Designing a minibinder against a Staphylococcus hydrolase

The target is a nitrilase-related carbon-nitrogen hydrolase from Staphylococcus.

Target sequence: MNGIPSTQVICYDLRYPEVTRKSIMSGAQIVFVVAQWTTKNLHHWRALLQARAIENNCFVIACNSVGKVNHKNHHSNTYAGHSMIVTSDGKILIEAQAEEAILETKIDISAIEKQRNAVPTLNDL

Starting binder sequence: GLSSLSSDVTIEALLERFGSAAVPYPDDPDDPDILVKVRAAMPEDRSVDALLEYFERRLRTIRDPEARRSLERFIERLRRRR

Predicted starting complex, target first:
């Protein structure tokens, strides 16, 4: 991301809190998550995204796949969708459903510094 | 970490497919907001291969036995999606 420190977390790495924390300790303010997360685990998707935002005082911008994909072995996966933008205090600012979508919104990056000054847990690490 | 990925086909392809556009600090200093755009779509044909390449590389550097086993199972699930 030009001019704003950011990092990327890929799919299953969302389950490893240390992956995100390492980038936050290097100065990241925005965490982009890109995934092919299935509908079966939608409740994990939502919970983990909010947790990463809360625990790291960072915005989380999450892009998940949608749709049903048939594989060569006659099995299929249904991807959850629910791409979302989560604020640095864990509120879901905007959340898509299971369909193709474009999410567009403005975010106030200054909220990160205010939250970190109010609850300076990152300084203790 | 993720910032060390080098292939144009891996991370950049995933971001391009599901990416967002953000303007770092606006040209107008009176508008500090940044615009974020996220496009949610069906996976592209090569996206599973990109995930496999990334996680097979990650696996080679993980020392913790529990984390290795967990990631191995995920990689096996990814292979079945091809």
């Amino acid at each position: 991301m030009n001019g704003i420190p950011s990092t990327q977390v890929i799919c299953y790495d969302l389950r490893y809190p240390e992956v995100t924390r390492k980038s936050i300790m290097s100065g990241a303010q925005i965490v982009f998550v890109v995934a092919q997360w299935t509908t079966k685990n939608l409740h994990h998707w939502r919970a983990l995204l909010q947790a990463r935002a809360i625990e790291n005082n960072c915005f989380v911008i999450a892009c998940n796949s949608v749709g049903k994909v048939n594989h060569k072995n006659h099995h299929s996966n249904t991807y959850a969708g629910h791409s979302m933008i989560v604020t640095s205090d864990g509120k879901i600012l905007i959340e898509a459903q299971a369909e193709e979508a474009i999410l567009e919104t403005k975010i106030d990056i200054s909220a990160i510094e205010k939250q970190r000054n109010a609850v300076p847990t990152l300084n203790d690490l | 970490g993720l910032s060390s990925l080098s292939s144009d086909v891996t991370i950049e392809a995933l971001l391009e497919r599901f990416g967002s556009a953000a303007v770092p600090y606006p040209d107008d200093p009176d508008d500090p907001d940044i615009l974020v755009k996220v496009r949610a779509a069906m996976p592209e044909d090569r996206s599973v291969d990109a995930l496999l390449e990334y996680f097979e590389r990650r696996l080679r550097t993980i020392r913790d036995p529990e984390a290795r086993r967990s990631l191995e199972r995920f990689i096996e699930r990814l292979r079945r999606r091809r």

All structures and outcomes described here are computed predictions rather than experimental measurements.

1. The variant L2M/P24Y is predicted to bind better than the starting design. Neither new side chain, M2 in a loop or Y24 in the binder's first strand, holds a steady contact with the target. Nearby, however, binder A21 and V23 settle against target F32 and binder Y25 against target M1, while the salt bridge from binder D31 to target K106 disappears. The benefit may therefore be indirect, arising from how the strand sits. Both replacements are carried forward.

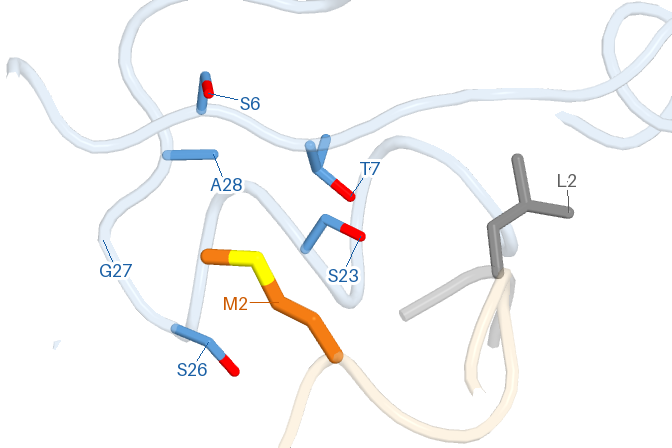
L2M with the old binder laid onto the new pose, showing the old side chain in gray, the new one in orange and target residues including S6, T7 and S23 in blue. Here and below, any dashes link polar atoms that lie close in one sampled model; the text counts only contacts that most of the models share.

2. With L14I/L15V, predicted binding is about the same as for the best design so far. In the binder's second helix, position 14 goes from grazing target I10 to packing against it, while the shorter side chain at 15 loses target V34. One hydrophobic contact plausibly makes up for the other. Neither replacement is kept.

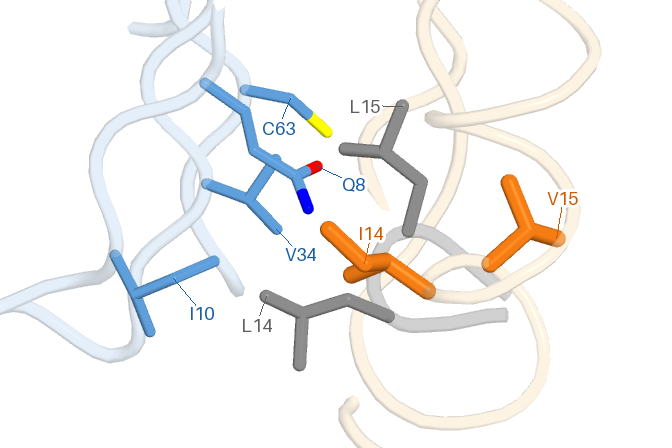
L14I and L15V with target Q8, I10, V34 and C63.

3. D27Y/R39L/R82W is a far poorer predicted binder and is set aside. Beforehand, R39 in the binder's second strand rests on target I102, and binder loop residues D27 and R82 only brush target M1 and K72, respectively. The variant cannot be placed reliably on the target, so its contacts are unknown. Exchanging three charged side chains for hydrophobic or aromatic ones may be unfavorable, but no single replacement can be blamed.

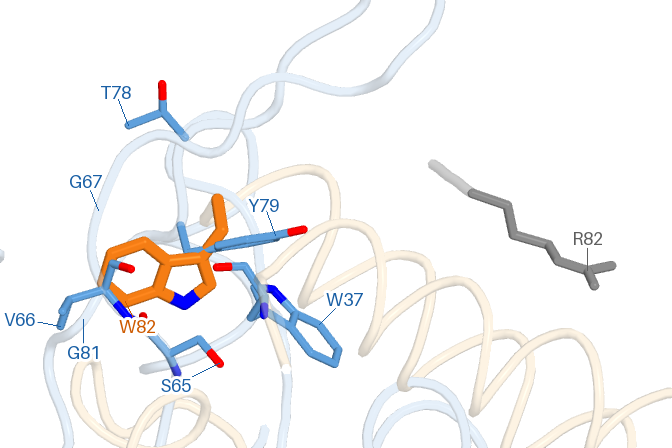
R82W laid onto the earlier design's pose, with target residues including W37, T78 and Y79.

4. G1H/I34W/R81N makes the modelled interaction much weaker and is not kept. Binder I34 normally meets target I107 through both a backbone hydrogen bond and side-chain packing. Binder R81, in the fourth helix, lies against target H71 and N77, while binder G1 has no lasting contact. No dependable complex emerges for the variant. Tryptophan may be too bulky for the paired strands, or asparagine too short to stand in for arginine.

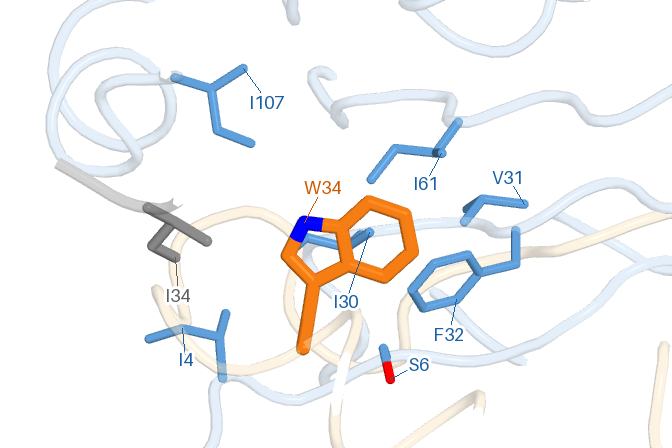
I34W laid onto the earlier design's pose, with target residues including I4, F32, I61 and I107.

5. L51A/R80M is predicted to bind far worse and is dropped. Trimming L51 in the binder's third helix removes its contact with target Q36, whereas binder position 80 only skims target H71 and N73 with either side chain. Elsewhere, binder V38 loses its packing against target L103, and binder L15 gains target Q8. The missing leucine bulk is a plausible cause, although the two replacements are not tested separately.

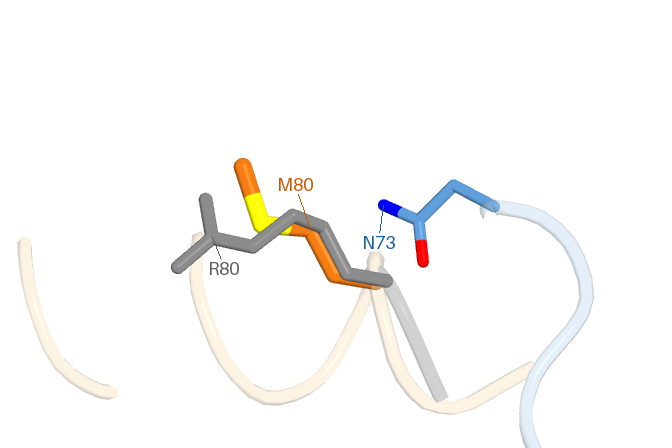
R80M with target N73.

6. For Y25Q/S47K/R82A, predicted binding is much weaker, and the best design so far stands. Binder Y25 normally lies along target M1, G3 and I4 and hydrogen-bonds to the I4 backbone. Binder S47 hydrogen-bonds to target Q36, and binder R82 hardly reaches target K72. A long, charged lysine may fit poorly where serine makes a short polar contact, but the variant's placement is too uncertain to tell.

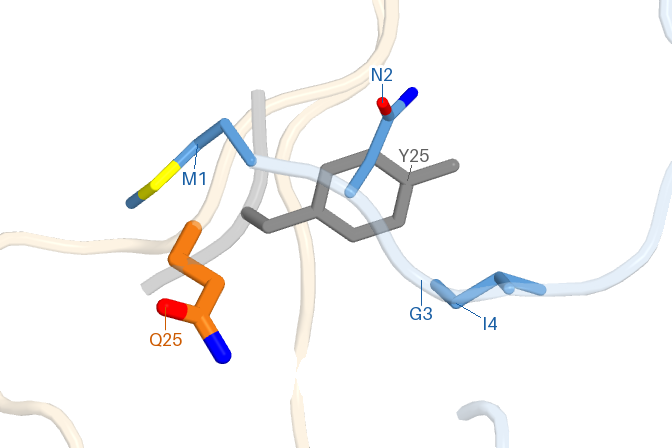
Y25Q with target M1, N2, G3 and I4.

7. The modelled interaction gets far weaker with Y25M/R39W/R58K, which is discarded. The original binder residues touch separate regions: Y25 the target's N-terminal loop, R39 target I102, and R58 target D13, through a salt bridge. Lysine keeps the positive charge but lacks arginine's reach and flat hydrogen-bonding group. Without a reliable structure for the variant, the contacts cannot show which change matters.

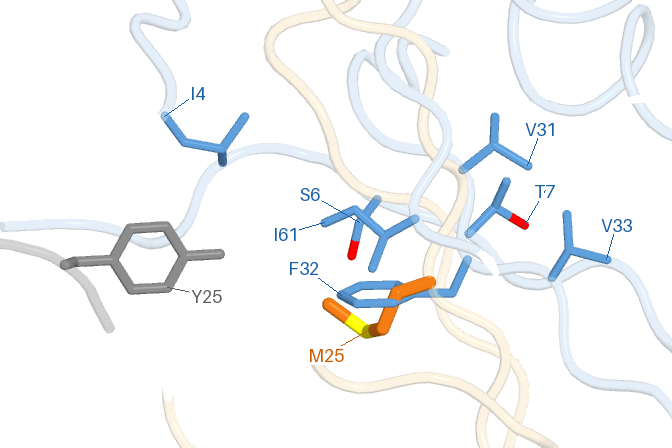
Y25M laid onto the earlier design's pose, with target residues including I4, V31 and F32.

8. K37R/A41R/S70D is a better predicted binder. Binder position 37 keeps its salt bridge to target E104. Binder R41 preserves the backbone hydrogen bond to target V66 and adds packing against the oppositely charged target E100. In the binder's fourth helix, S70 hydrogen-bonds only to target Y12, whereas D70 bonds to both Y12 and Y16 of the target, as suits a carboxylate facing tyrosine hydroxyls. Binder M42 and R81 also gain hydrogen bonds to target E100 and Q36, respectively. These gains apparently outweigh lost packing from binder Y25 to target M1 and binder L71 to target Y12. All three replacements are carried forward.

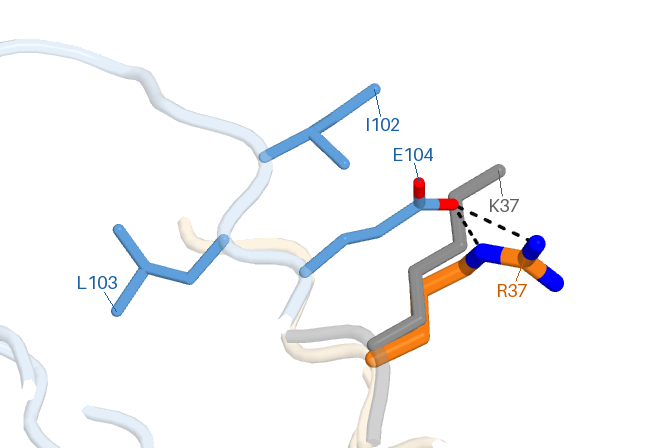
K37R with target I102, L103 and E104.

9. S20Q/A67L is predicted to bind much worse and is not adopted. Binder position 20, in the first strand, only grazes target C63 before and after. In the fourth helix, binder A67 lightly touches target Y16, while leucine there finds no steady partner. These small contact changes do not explain so large a loss.

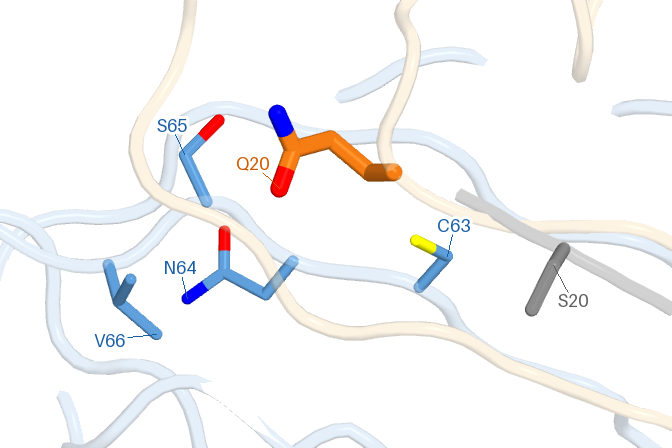
S20Q with the old binder laid onto the new pose, showing target C63, N64, S65 and V66.

10. R41K/R80L leaves predicted binding essentially unchanged. Lysine at binder position 41 reproduces arginine's backbone bond to target V66 and its packing against target E100, suggesting that either long, positive side chain serves. Binder position 80 loses a backbone hydrogen bond to target N73 with no evident net cost. The best design so far keeps both arginines.

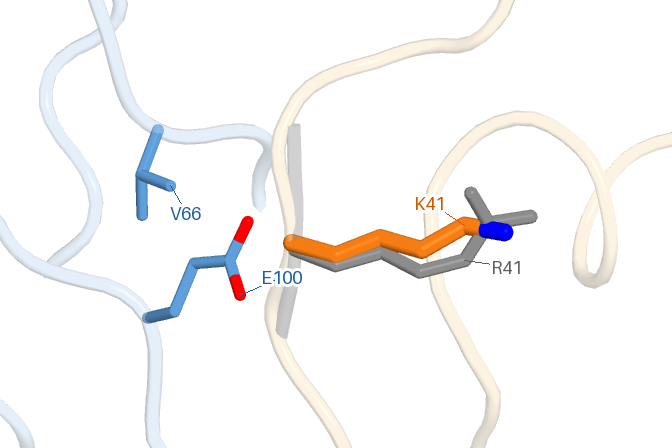
R41K with target V66 and E100.

11. M42W/Y54W/L71T gives much weaker predicted binding and is set aside. Before the change, the backbone of binder M42 bonds to target E100, binder Y54 lies against target I10 and hydrogen-bonds to target D13, and binder L71 brushes target Y12 and Y16. The variant has no well-defined bound position. Tryptophan lacks tyrosine's hydroxyl and threonine tends to destabilize helices, so either interface chemistry or the binder's fold could suffer.

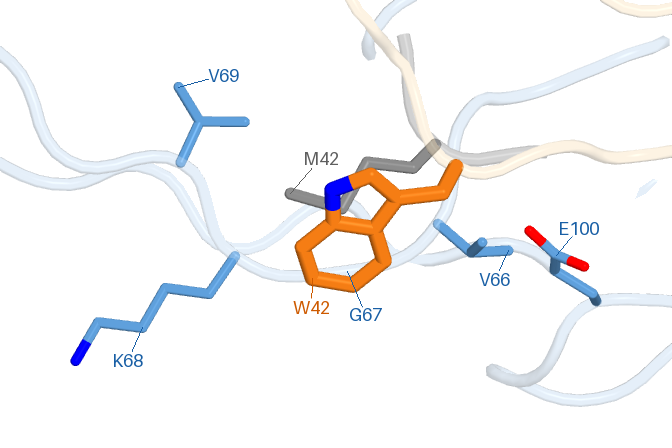
M42W with target residues including V66, K68, V69 and E100.

12. With L35D/V38F/F55L, the modelled interaction becomes far weaker, and nothing is carried forward. Binder L35 has only glancing contacts, but binder V38 sits against target C63 while its backbone pairs with target L103. Binder F55 spans target I10, C11, Y12 and D13. No trustworthy complex is obtained, so crowding at 38 and loss of the broad aromatic surface at 55 remain possible explanations only.

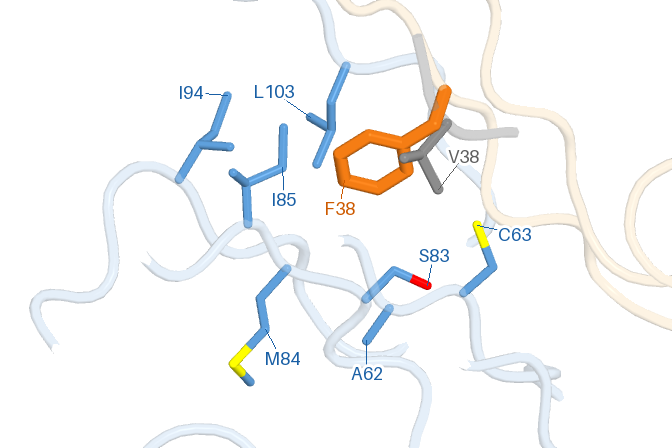
V38F with target residues including C63, I85 and L103.

13. V38I/D70A/F74L is a much poorer predicted binder and is dropped. Binder I38 retains valine's contacts and adds packing against target I61, I85 and L103. Binder A70 and L74 both still touch target Y12, but alanine cannot make aspartate's hydrogen bonds to target Y12 and Y16. Binder R81 also loses contact with target Q36 and N77. The lost polar contacts may dominate, or isoleucine may crowd its site. Touching more residues does not guarantee a better fit.

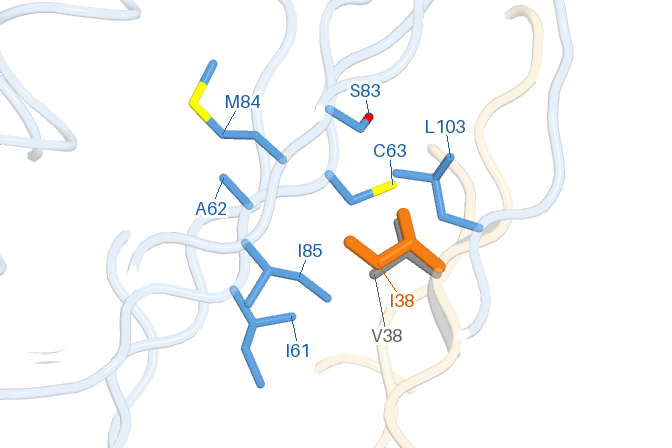
V38I with target residues including I61, C63, I85 and L103.

14. I11M/Y25P/R77E is predicted to bind about as well as the best design so far, which stays in place. Binder position 11 keeps target I10 but loses target Q8, and binder position 77 remains marginal. Proline at 25 gives up tyrosine's contacts with target G3 and I4. Meanwhile, binder D31 regains its salt bridge to target K106, and binder D33 settles against target I107 and D108. The tyrosine's contacts thus seem dispensable, at least when others compensate.

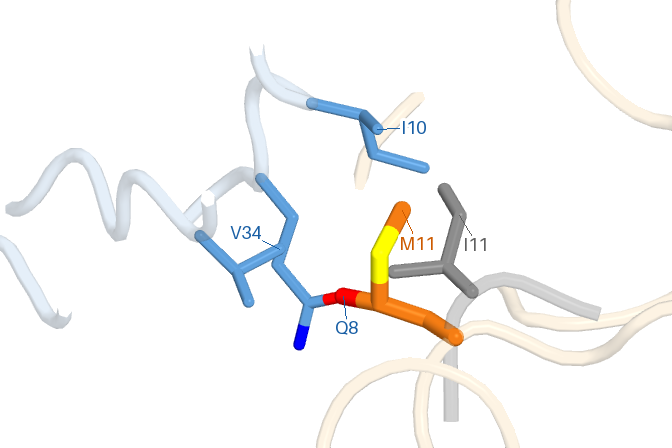
I11M with target Q8, I10 and V34.

15. Predicted binding is far weaker for I11M/R41G/L71T, which is not kept. The variant cannot be positioned with confidence. I11M is tolerated in variant 14, which directs suspicion toward its companions. Glycine removes the side chain that meets target E100 and may loosen the binder loop that bonds to target V66. Binder L71 hardly touches the target, but L71T also appears in variant 11 and might disturb the fourth helix.

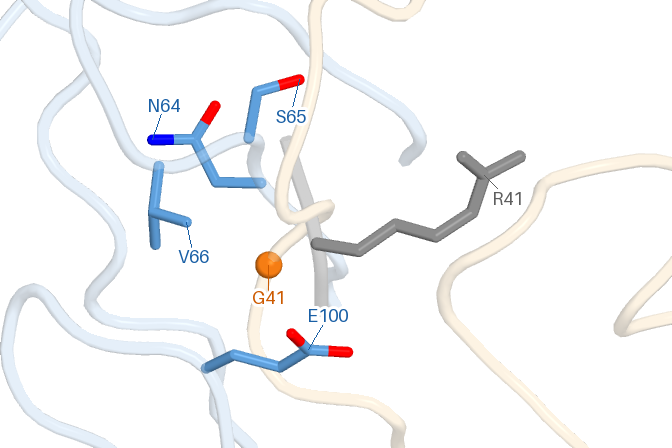
R41G with target N64, S65, V66 and E100.

16. R37N/R41T/R58M is predicted to bind far worse and is discarded. Each of these binder arginines faces an acidic residue: R37 and R58 form salt bridges with target E104 and D13, and R41 rests against target E100. The replacements are all neutral, so lost charge complementarity is a reasonable inference, although there is no reliable complex in which to check it.

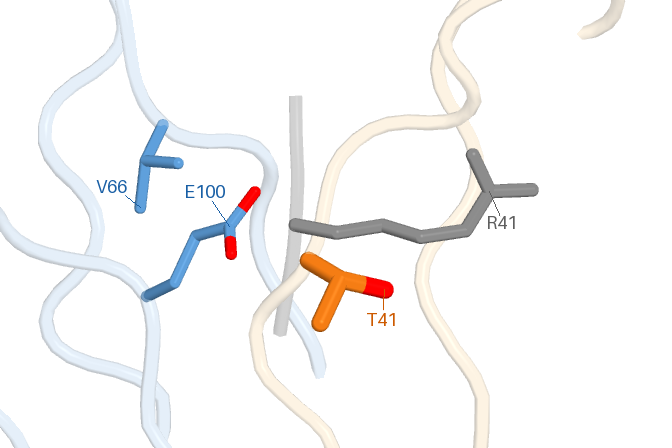
R41T with target V66 and E100.

17. E12G/L14K/V38T weakens the modelled interaction and is not adopted. In the binder's second helix, glycine loses a faint contact with target Q8, and lysine gives up leucine's packing against target I10. Binder T38 keeps the backbone bond to target L103 but now leans on that residue instead of target C63. Binder I11 also loses target Q8, while binder L35 gains target T105. Polar side chains probably suit these hydrophobic sites less well, and glycine may loosen the helix.

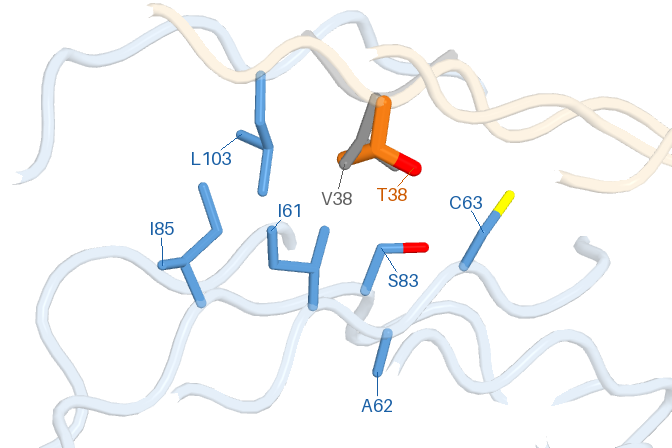
V38T with target residues including C63, I85 and L103.

18. E12L/R39V/M42N yields a far poorer predicted binder, so the best design so far is retained. Binder E12 is peripheral, binder R39 contacts target I102, and binder M42 bonds through its backbone to target E100. The variant's placement is uncertain, leaving the cause unresolved. Replacements at 39 or 42 also accompany large predicted losses in variants 3, 7 and 11, though never alone.

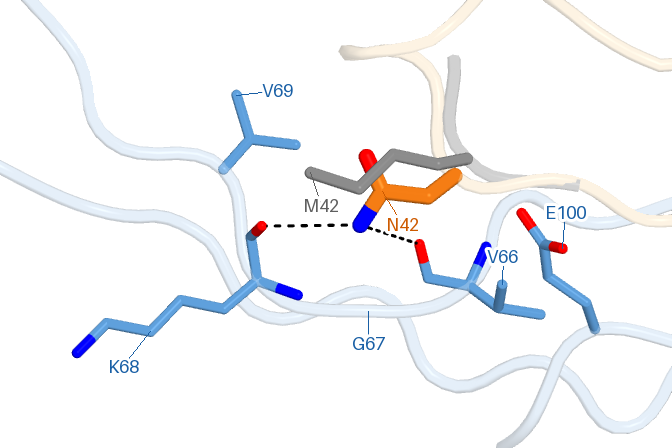
M42N with target residues including V66, G67 and E100.

19. With D33I/A67V/F74Y, the modelled interaction gets stronger. Binder D33 sits close to the like-charged target D108, whereas isoleucine packs against that residue and keeps the contact with target K106, plausibly relieving repulsion. Binder V67 turns alanine's light touch on target Y16 into steady packing, which leucine does not achieve in variant 9. Binder Y74 preserves the aromatic contact with target Y12. Binder L35 takes over packing against target E104 from binder R37, whose salt bridge remains. All three replacements are kept, and their contributions cannot be separated.

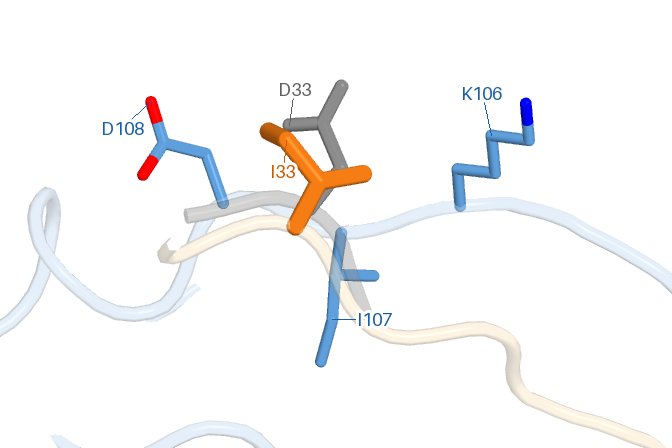
D33I with target K106, I107 and D108.

The best design overall is variant 19, which carries L2M/P24Y/D33I/K37R/A41R/A67V/S70D/F74Y. It is predicted to bind far better than the starting design, and its interface is modelled with confidence.

Final binder sequence: GMSSLSSDVTIEALLERFGSAAVYYPDDPDDPIILVRVRARMPEDRSVDALLEYFERRLRTIRDPEVRRDLERYIERLRRRR

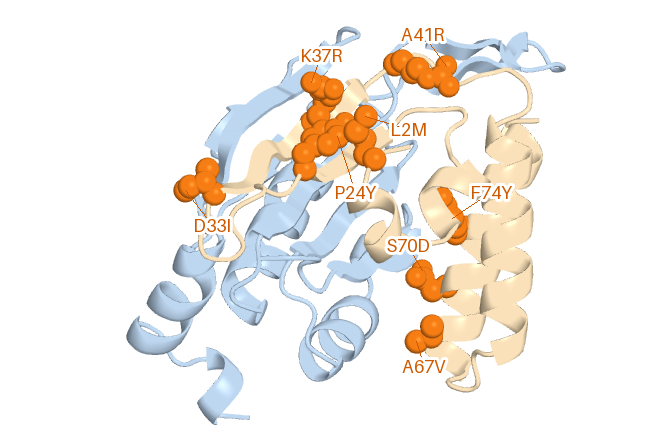
The whole final complex, with the target in pale blue, the binder in pale orange and side chains that differ from the start as orange spheres.

The predictions favor a binder whose second strand pairs with the target's strand from A101 to I107, using the backbones of binder positions 34, 36, 38 and 40. Compact hydrophobic side chains suit this face: isoleucine at 34, valine at 36 and 38, and alanine at 40. Positive side chains at binder positions 37, 41 and 58 complement target E104, E100 and D13, while an uncharged residue at binder position 33 appears preferable beside target D108. Binder R39 and M42 are best retained.

On the helical side, the predictions favor hydrophobic binder residues at 11, 15 and 51 and aromatic ones at 54 and 55, covering target I10 through D13. Target Y12 and Y16 are best met by a small hydrophobic residue at binder position 67, aspartate at 70 and an aromatic ring at 74. Binder S47 and R81 supply hydrogen bonds to target Q36.

The changes to avoid are bulky aromatics at binder positions 34 and 38, polar residues at hydrophobic contacts, smaller side chains at 51 and 55, threonine at 71, and removal of the charges that face the target's acids and tyrosines. Because every variant combines replacements, each of these predicted preferences is an inference rather than an isolated effect.